A glutamate flanked by arginines on one helix gives this site its character, setting opposite charges side by side, close to small alanines and a serine. The target is a GntR family transcriptional regulator from Kitasatospora, possibly a single domain of it, and the binder is a 93-residue minibinder. Nothing here is measured experimentally: structures and binding effects alike are computational predictions.

Target sequence: MAESPINPSAPEWPYEQVAALLAEEIRAGKWTAGSLFATERDLSVRFGVARKTVRAALESLRADGLIYTIPRRGTFVEEPPASKNG

Starting binder: NLIKLIIYKIIIKIIKKFLLRKIRRMGGRRARRLRRILNRLEERARAAIAAAEADPAADEDDYHYPVLSLLHLARKNGAPPRLARLFRAFAQQ

Modelled complex:
């Protein structure tokens, strides 16, 4: 079951909600840094939104520097800074 | 559509000029991070456009969305909403 509901009646656009939820997951460490991120198809199914909504959300995450895409390899979670003082 | 690709290149130049000016005023660690993101997104967008110039059958989504990332970056860094409207107006061709 999906645990990340999108509320189409909220003031935020669906893509903003998707982006915010995914950003929180990445920042909370739910995604291993440097690992393959979810596909557009998987995220569309998970959130119950159109694939173009997911695509827009991913571009927002790329602009945040939280994910990056390597052509023909896929989309990856940004490697974290060292968890040290500094 | 070659005209659309030219428009996207112009949009990239406008966004880059805005972001480079912001980076110059920032300085320090934040400027370096923003510069790295800008470089990555620009490289992705220009590579997609170059591929589309070489292949008339290229899917518009392949270069539209990489350019959209640059627009998001500009908006997240204080670019006015009219920059987004300008991009949408050109992309509607």
């Amino acid at each position: 079951m999906a645990e990340s509901p999108i509320n189409p009646s909220a003031p935020e656009w669906p893509y903003e909600q998707v982006a915010a939820l995914l950003a929180e997951e990445i920042r909370a460490g739910k995604w291993t840094a440097g690992s393959l991120f979810a596909t557009e198809r998987d995220l569309s199914v998970r959130f119950g939104v159109a694939r173009k909504t997911v695509r827009a959300a991913l571009e927002s995450l790329r602009a945040d520097g939280l994910i990056y895409t390597i052509p023909r390899r896929g989309t990856f979670v940004e490697e974290p800074p060292a968890s040290k003082n500094g | 559509n070659l005209i659309k690709l030219i428009i996207y290149k112009i949009i990239i130049k406008i966004i880059k000029k805005f972001l480079l000016r912001k980076i110059r005023r920032m300085g320090g660690r934040r400027a370096r991070r923003l510069r790295r993101i800008l470089n990555r997104l620009e490289e992705r967008a220009r590579a997609a456009i170059a591929a589309a110039e070489a292949d008339p059958a290229a899917d518009e989504d392949d270069y539209h969305y990489p350019v959209l990332s640059l627009l998001h970056l500009a908006r997240k860094n204080g670019a006015p909403p009219r920059l987004a409207r300008l991009f949408r107006a050109f992309a509607q061709q």

That glutamate is the target's Glu59, and the binder meets the surface around it with its second and third helices. Each round makes one mutation in the running best, which at first is the starting binder.

The first round takes Ile37 to Gln, which is predicted to bind far more loosely than the running best. The isoleucine, on the binder's second helix, rests against the target's Ala63 and Gly65, while the variant cannot be placed with confidence. That patch has no polar side chain to offer an amide, so it probably favors a hydrocarbon cover.

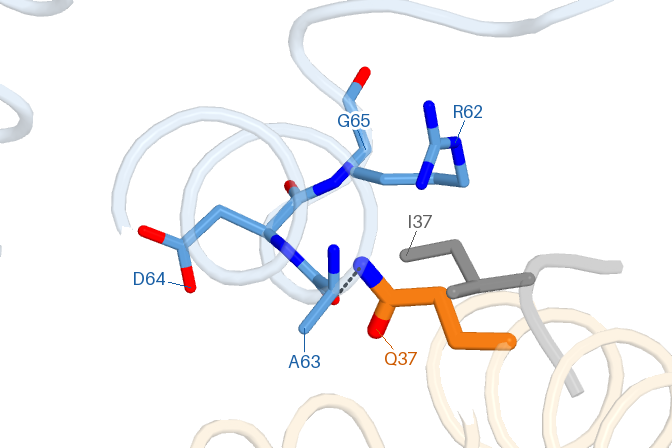
Ile37 to Gln beside the target's Arg62, Ala63, Asp64 and Gly65, with the old side chain gray, the new one orange and target residues blue. The close-ups each come from a single predicted structure, whose polar contacts are dashed; a bond that most other predictions lack is treated as absent in the text.

The Leu73 to Val variant is computed to bind much less tightly. From the third helix, the leucine also reaches the target's Ala63, and with valine no reliable complex emerges. Valine is still hydrophobic, so its shorter reach or its poorer fit in a helix is the likelier problem.

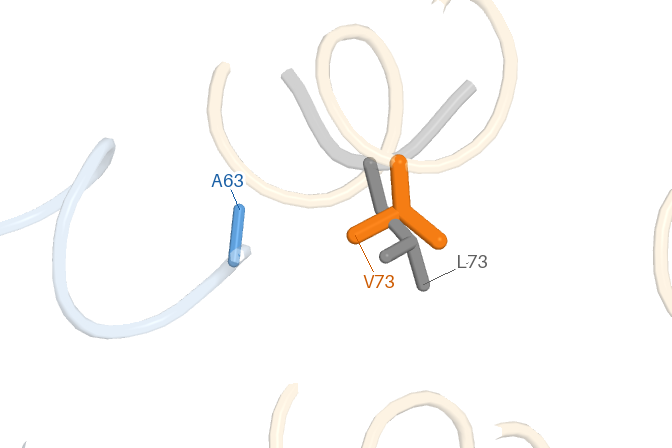
Leu73 to Val, with the target's Ala63.

With Arg40 changed to Pro, the binder's predicted hold loosens. This second-helix arginine forms a salt bridge with the target's Glu78, and the variant's position is uncertain. Proline both removes the charge and tends to bend a helix, and this round cannot separate those costs.

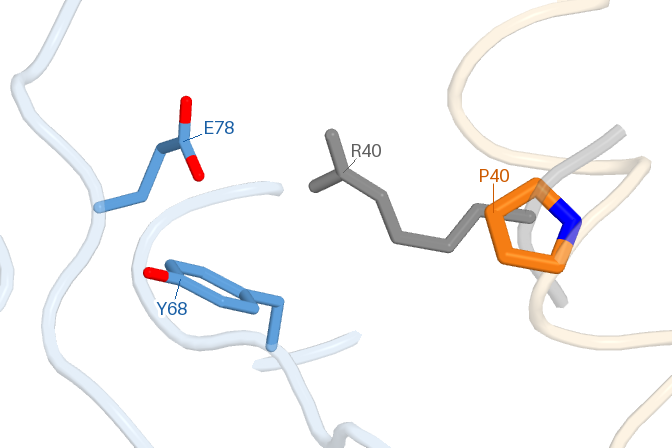
Arg40 to Pro, with the target's Tyr68 and Glu78.

Lys22 to Ile is probably indistinguishable from the running best in modelled binding. Neither side chain keeps in touch with the target from this spot on the first helix, which may be why losing the charge matters little. The lysine stays.

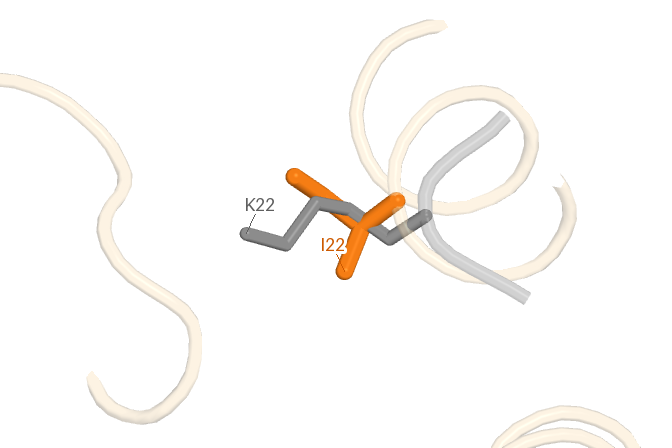
Lys22 to Ile, with no target residue near enough to draw.

The Leu41 to Ala variant is expected to bind less tightly. The leucine, a turn along from Ile37, lies against the target's Arg62 and Ala63, and the variant has no dependable binding arrangement. A methyl group presumably leaves a gap where leucine covers the alanine and the arginine's hydrocarbon stem.

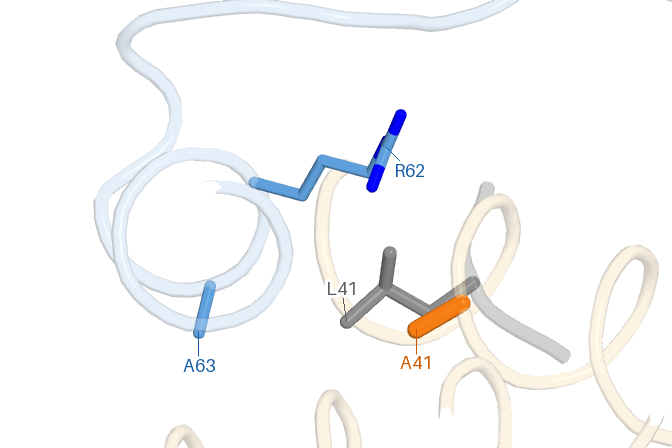
Leu41 to Ala, with the target's Arg62 and Ala63.

With Ala84 changed to Arg, the predicted hold tightens, and this variant becomes the running best. The position is on the fourth helix, and neither residue makes a lasting contact with the target. The contacts do not explain the gain.

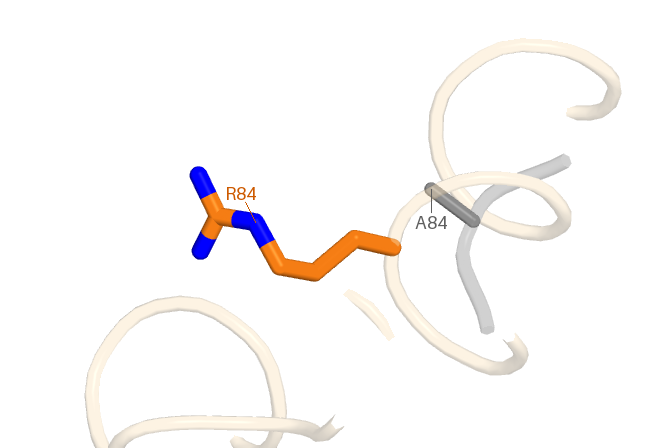
Ala84 to Arg, with the old binder laid onto the new pose and no target residue near enough to draw.

Arg44 to Ala comes out far looser than the running best in the prediction. This second-helix arginine forms a salt bridge with the target's Glu59 and leans against the target's Arg62, despite their like charges. Alanine can supply neither charge nor reach, and the variant cannot be placed reliably. The arginine's contacts appear to outweigh any repulsion.

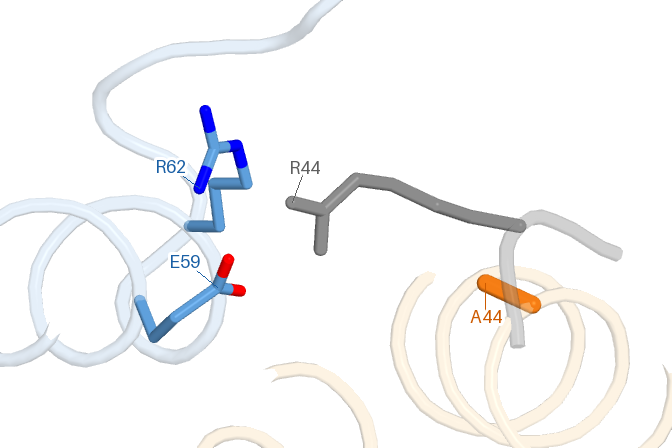
Arg44 to Ala, with the target's Glu59 and Arg62.

The Tyr65 to Thr variant is computed to bind much less tightly. The tyrosine, on the third helix, spreads across the target's Arg55, Ala56 and Glu59, whereas threonine yields no trustworthy complex. It keeps a hydroxyl, but is probably too small to cover that stretch.

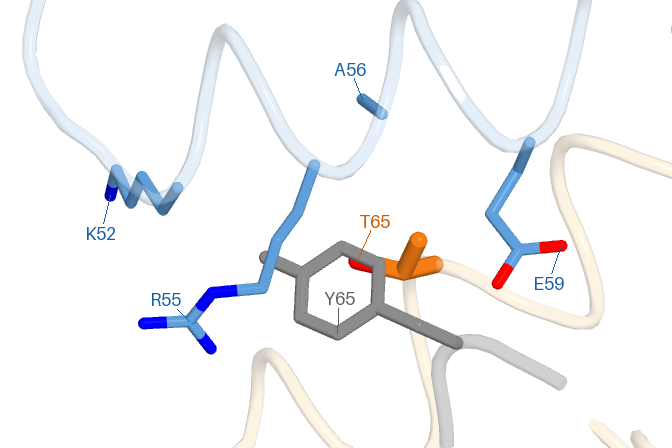
Tyr65 to Thr, with the target's Lys52, Arg55, Ala56 and Glu59.

With Tyr65 changed to Trp, the predicted hold loosens, though less than with threonine. Tryptophan keeps the tyrosine's partners and also reaches the target's Lys52, so the contacts alone do not account for the loss. An aromatic face seems to preserve the arrangement, but the larger ring may fit less comfortably.

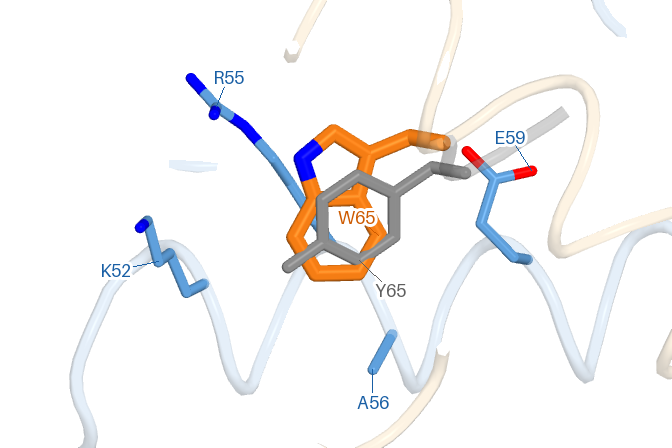
Tyr65 to Trp, with the target's Lys52, Arg55, Ala56 and Glu59.

Tyr65 to Leu is modelled as far looser than the running best. The ring's contact with the target's Arg55, Ala56 and Glu59 gives way to an uncertain pose. Taken with threonine and tryptophan, this suggests that hydrophobicity is not enough and that the surface suits a flat ring of about tyrosine's size.

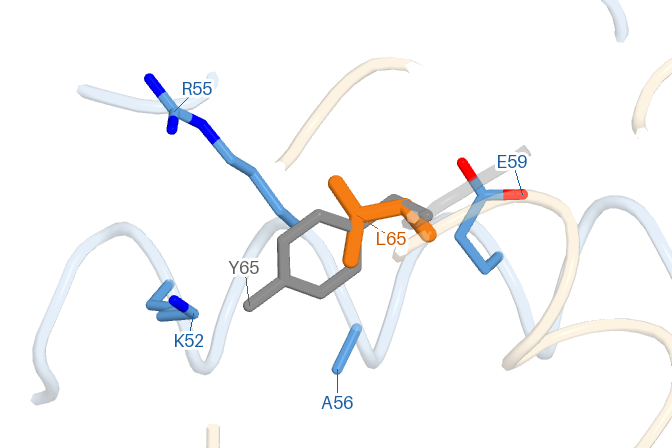
Tyr65 to Leu, with the target's Lys52, Arg55, Ala56 and Glu59.

The Ile37 to Glu variant is predicted to bind much less tightly. As with glutamine, the cover over the target's Ala63 and Gly65 is exchanged for a polar group, and no convincing complex results. Since the neutral and charged versions both fare badly, losing the nonpolar side chain is the likely common cause.

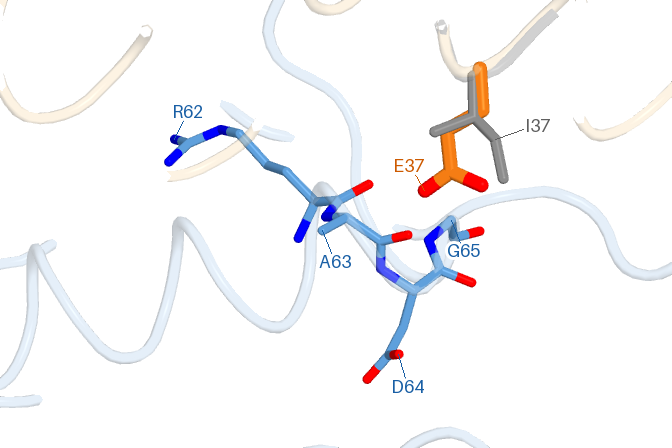
Ile37 to Glu, with the variant laid onto the earlier design's pose beside the target's Arg62, Ala63, Asp64 and Gly65.

With Ser69 changed to Gly, the predicted hold tightens greatly, and this becomes the running best, with Arg84 retained. The serine, on the third helix, presses against the target's Glu59 and hydrogen-bonds to its backbone and side chain. Glycine gives these up and only grazes the target's Glu59 and Ala63, while the binder's Asp62 gains a salt bridge with the target's Arg55. Removing the side chain may let the helices settle together better, which could be worth more than the hydrogen bonds.

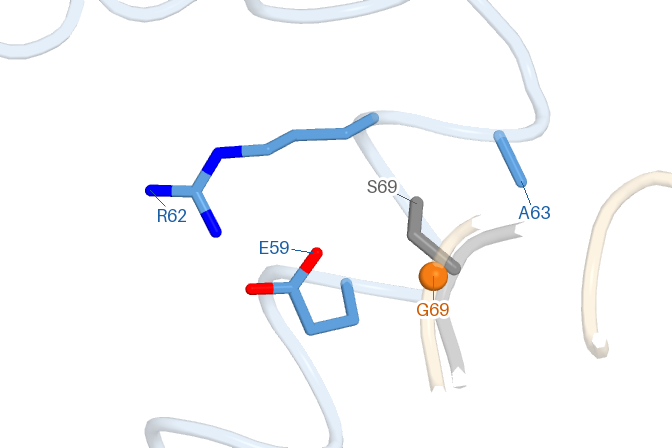
Ser69 to Gly, with the target's Glu59, Arg62 and Ala63.

Gly69 to Pro is expected to be far looser than the running best. Where glycine just brushes the target's Glu59 and Ala63, proline leaves the binding arrangement in doubt. Its ring returns bulk to an apparently tight spot and probably distorts the third helix too.

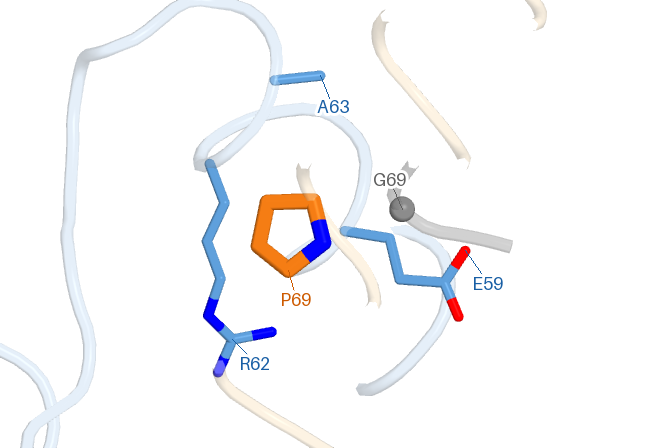
Gly69 to Pro, with the target's Glu59, Arg62 and Ala63.

The Ile23 to Arg variant is computed to bind about as tightly as the running best. Neither residue engages the target from the first helix. Elsewhere, the binder's Gln92 meets the target's Trp13 and the binder's Lys76 loses its packing against the target's Ser60, with no clear net effect. The isoleucine stays.

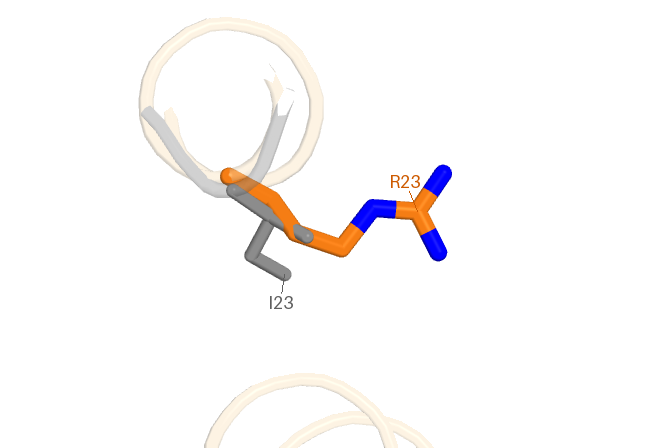
Ile23 to Arg, with no target residue near enough to draw.

With Ala89 changed to Arg, the predicted hold stays about the same, and the mutation is not kept. This fourth-helix position has no persistent target partner before or after. The gain at position 84 therefore does not seem to reflect a general reward for positive charge.

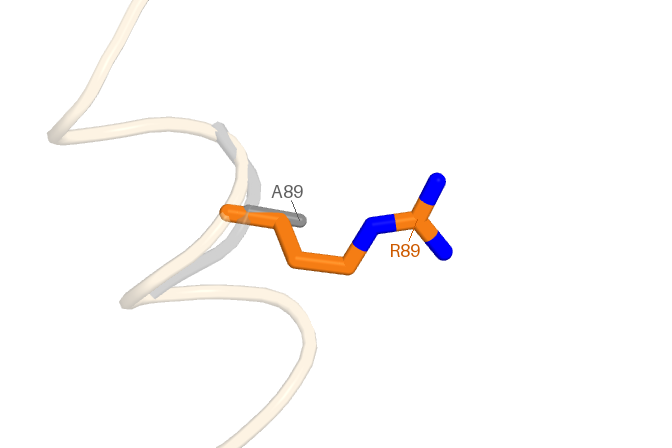
Ala89 to Arg, with no target residue near enough to draw.

Arg44 to Asp is modelled as far looser than the running best. The aspartate keeps neither the salt bridge with the target's Glu59 nor the contact with the target's Arg62, even though its charge might seem to suit the latter. The binder's Ala91 and Gln92 come to touch the target's Trp13, without making up the loss. As with alanine, the missing length and positive charge are the likely reason.

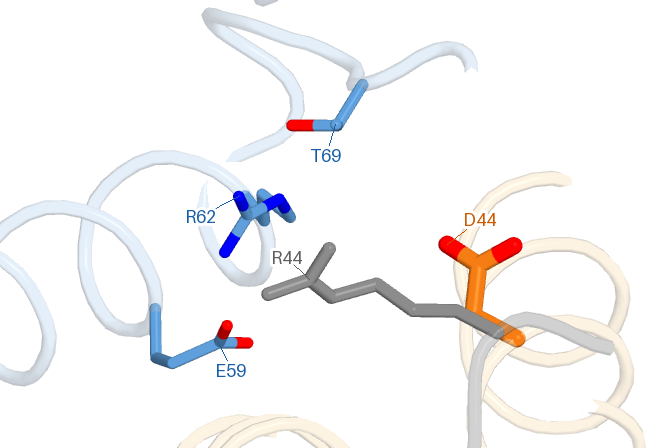
Arg44 to Asp, with the target's Glu59, Arg62 and Thr69.

The Lys76 to Arg variant is predicted to bind about as tightly as the running best. On the third helix, either residue forms a salt bridge with the target's Asp64, hydrogen-bonds to its Ser60 and lies against its Ala63. Arginine trades packing against that serine for a hydrogen bond to its backbone, and the binder's Ala91 and Gln92 reach the target's Tyr15 and Trp13, respectively. Either long, positive side chain seems to serve, and the lysine stays.

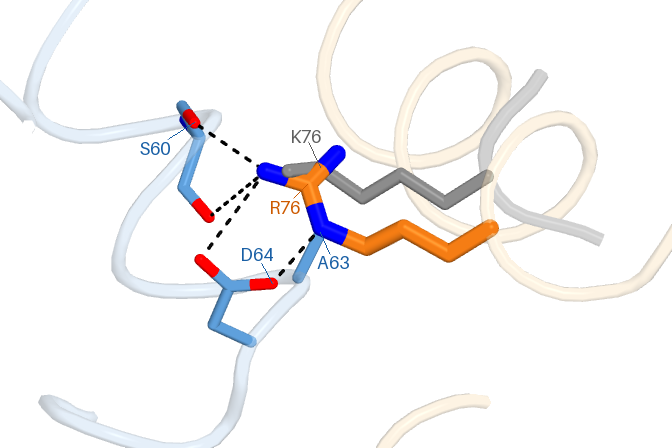
Lys76 to Arg, with the target's Ser60, Ala63 and Asp64.

With His72 changed to Arg, the predicted hold loosens sharply. The third-helix histidine nestles against the target's Tyr15, Glu59 and Ser60. Arginine hydrogen-bonds to that tyrosine and touches the target's Ser60 and Ala63, but loses Glu59. The binder's Leu68 also parts from the target's Ala56, and the binder's Lys76 from the target's Ser60. The longer side chain appears to unsettle its neighbors where a compact ring fits.

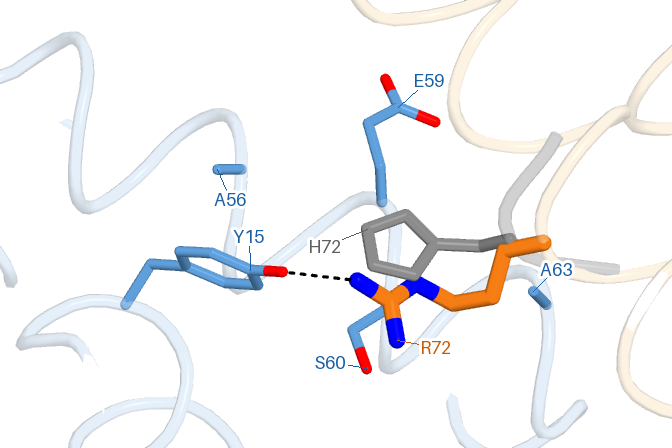
His72 to Arg, with the target's Tyr15, Ala56, Glu59, Ser60 and Ala63.

The best design overall carries Ala84 to Arg and Ser69 to Gly. It is predicted to bind far more tightly than the starting binder, and its interface is modelled with confidence.

Final binder: NLIKLIIYKIIIKIIKKFLLRKIRRMGGRRARRLRRILNRLEERARAAIAAAEADPAADEDDYHYPVLGLLHLARKNGAPPRLRRLFRAFAQQ

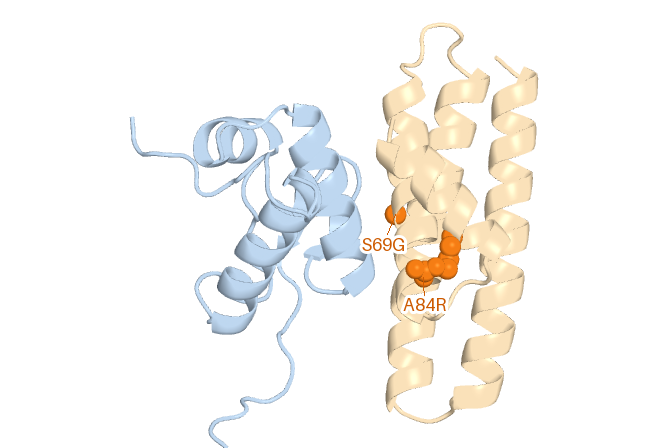
The whole final complex, with the target pale blue, the binder pale orange and the side chains that differ from the start as orange spheres.

For this target, the predictions favor a nonpolar cover around its Ala63, supplied by the binder's Ile37, Leu41 and Leu73. Along the same target helix, they favor a tyrosine at binder position 65, a compact histidine at 72 and glycine at 69, where room seems to matter more than hydrogen bonding.

They also favor long, positive side chains facing the target's acids: the binder's Arg44 for Glu59, its Arg40 for Glu78 (tested only against proline), and lysine or arginine at 76 for Asp64. The binder's Asp61 pairs with the target's Lys52 and Arg55, its Asp62 with that same arginine, and its Arg33 with the backbone of the target's Asp64, though none of these is tested by mutation. Arginine at binder position 84 is favored for reasons the contacts leave open.

On the binder, the predictions argue against polar residues at 37, shorter side chains at 41, 44 or 73, losing or enlarging the ring at 65, arginine at 72, and proline in the helices that face the target.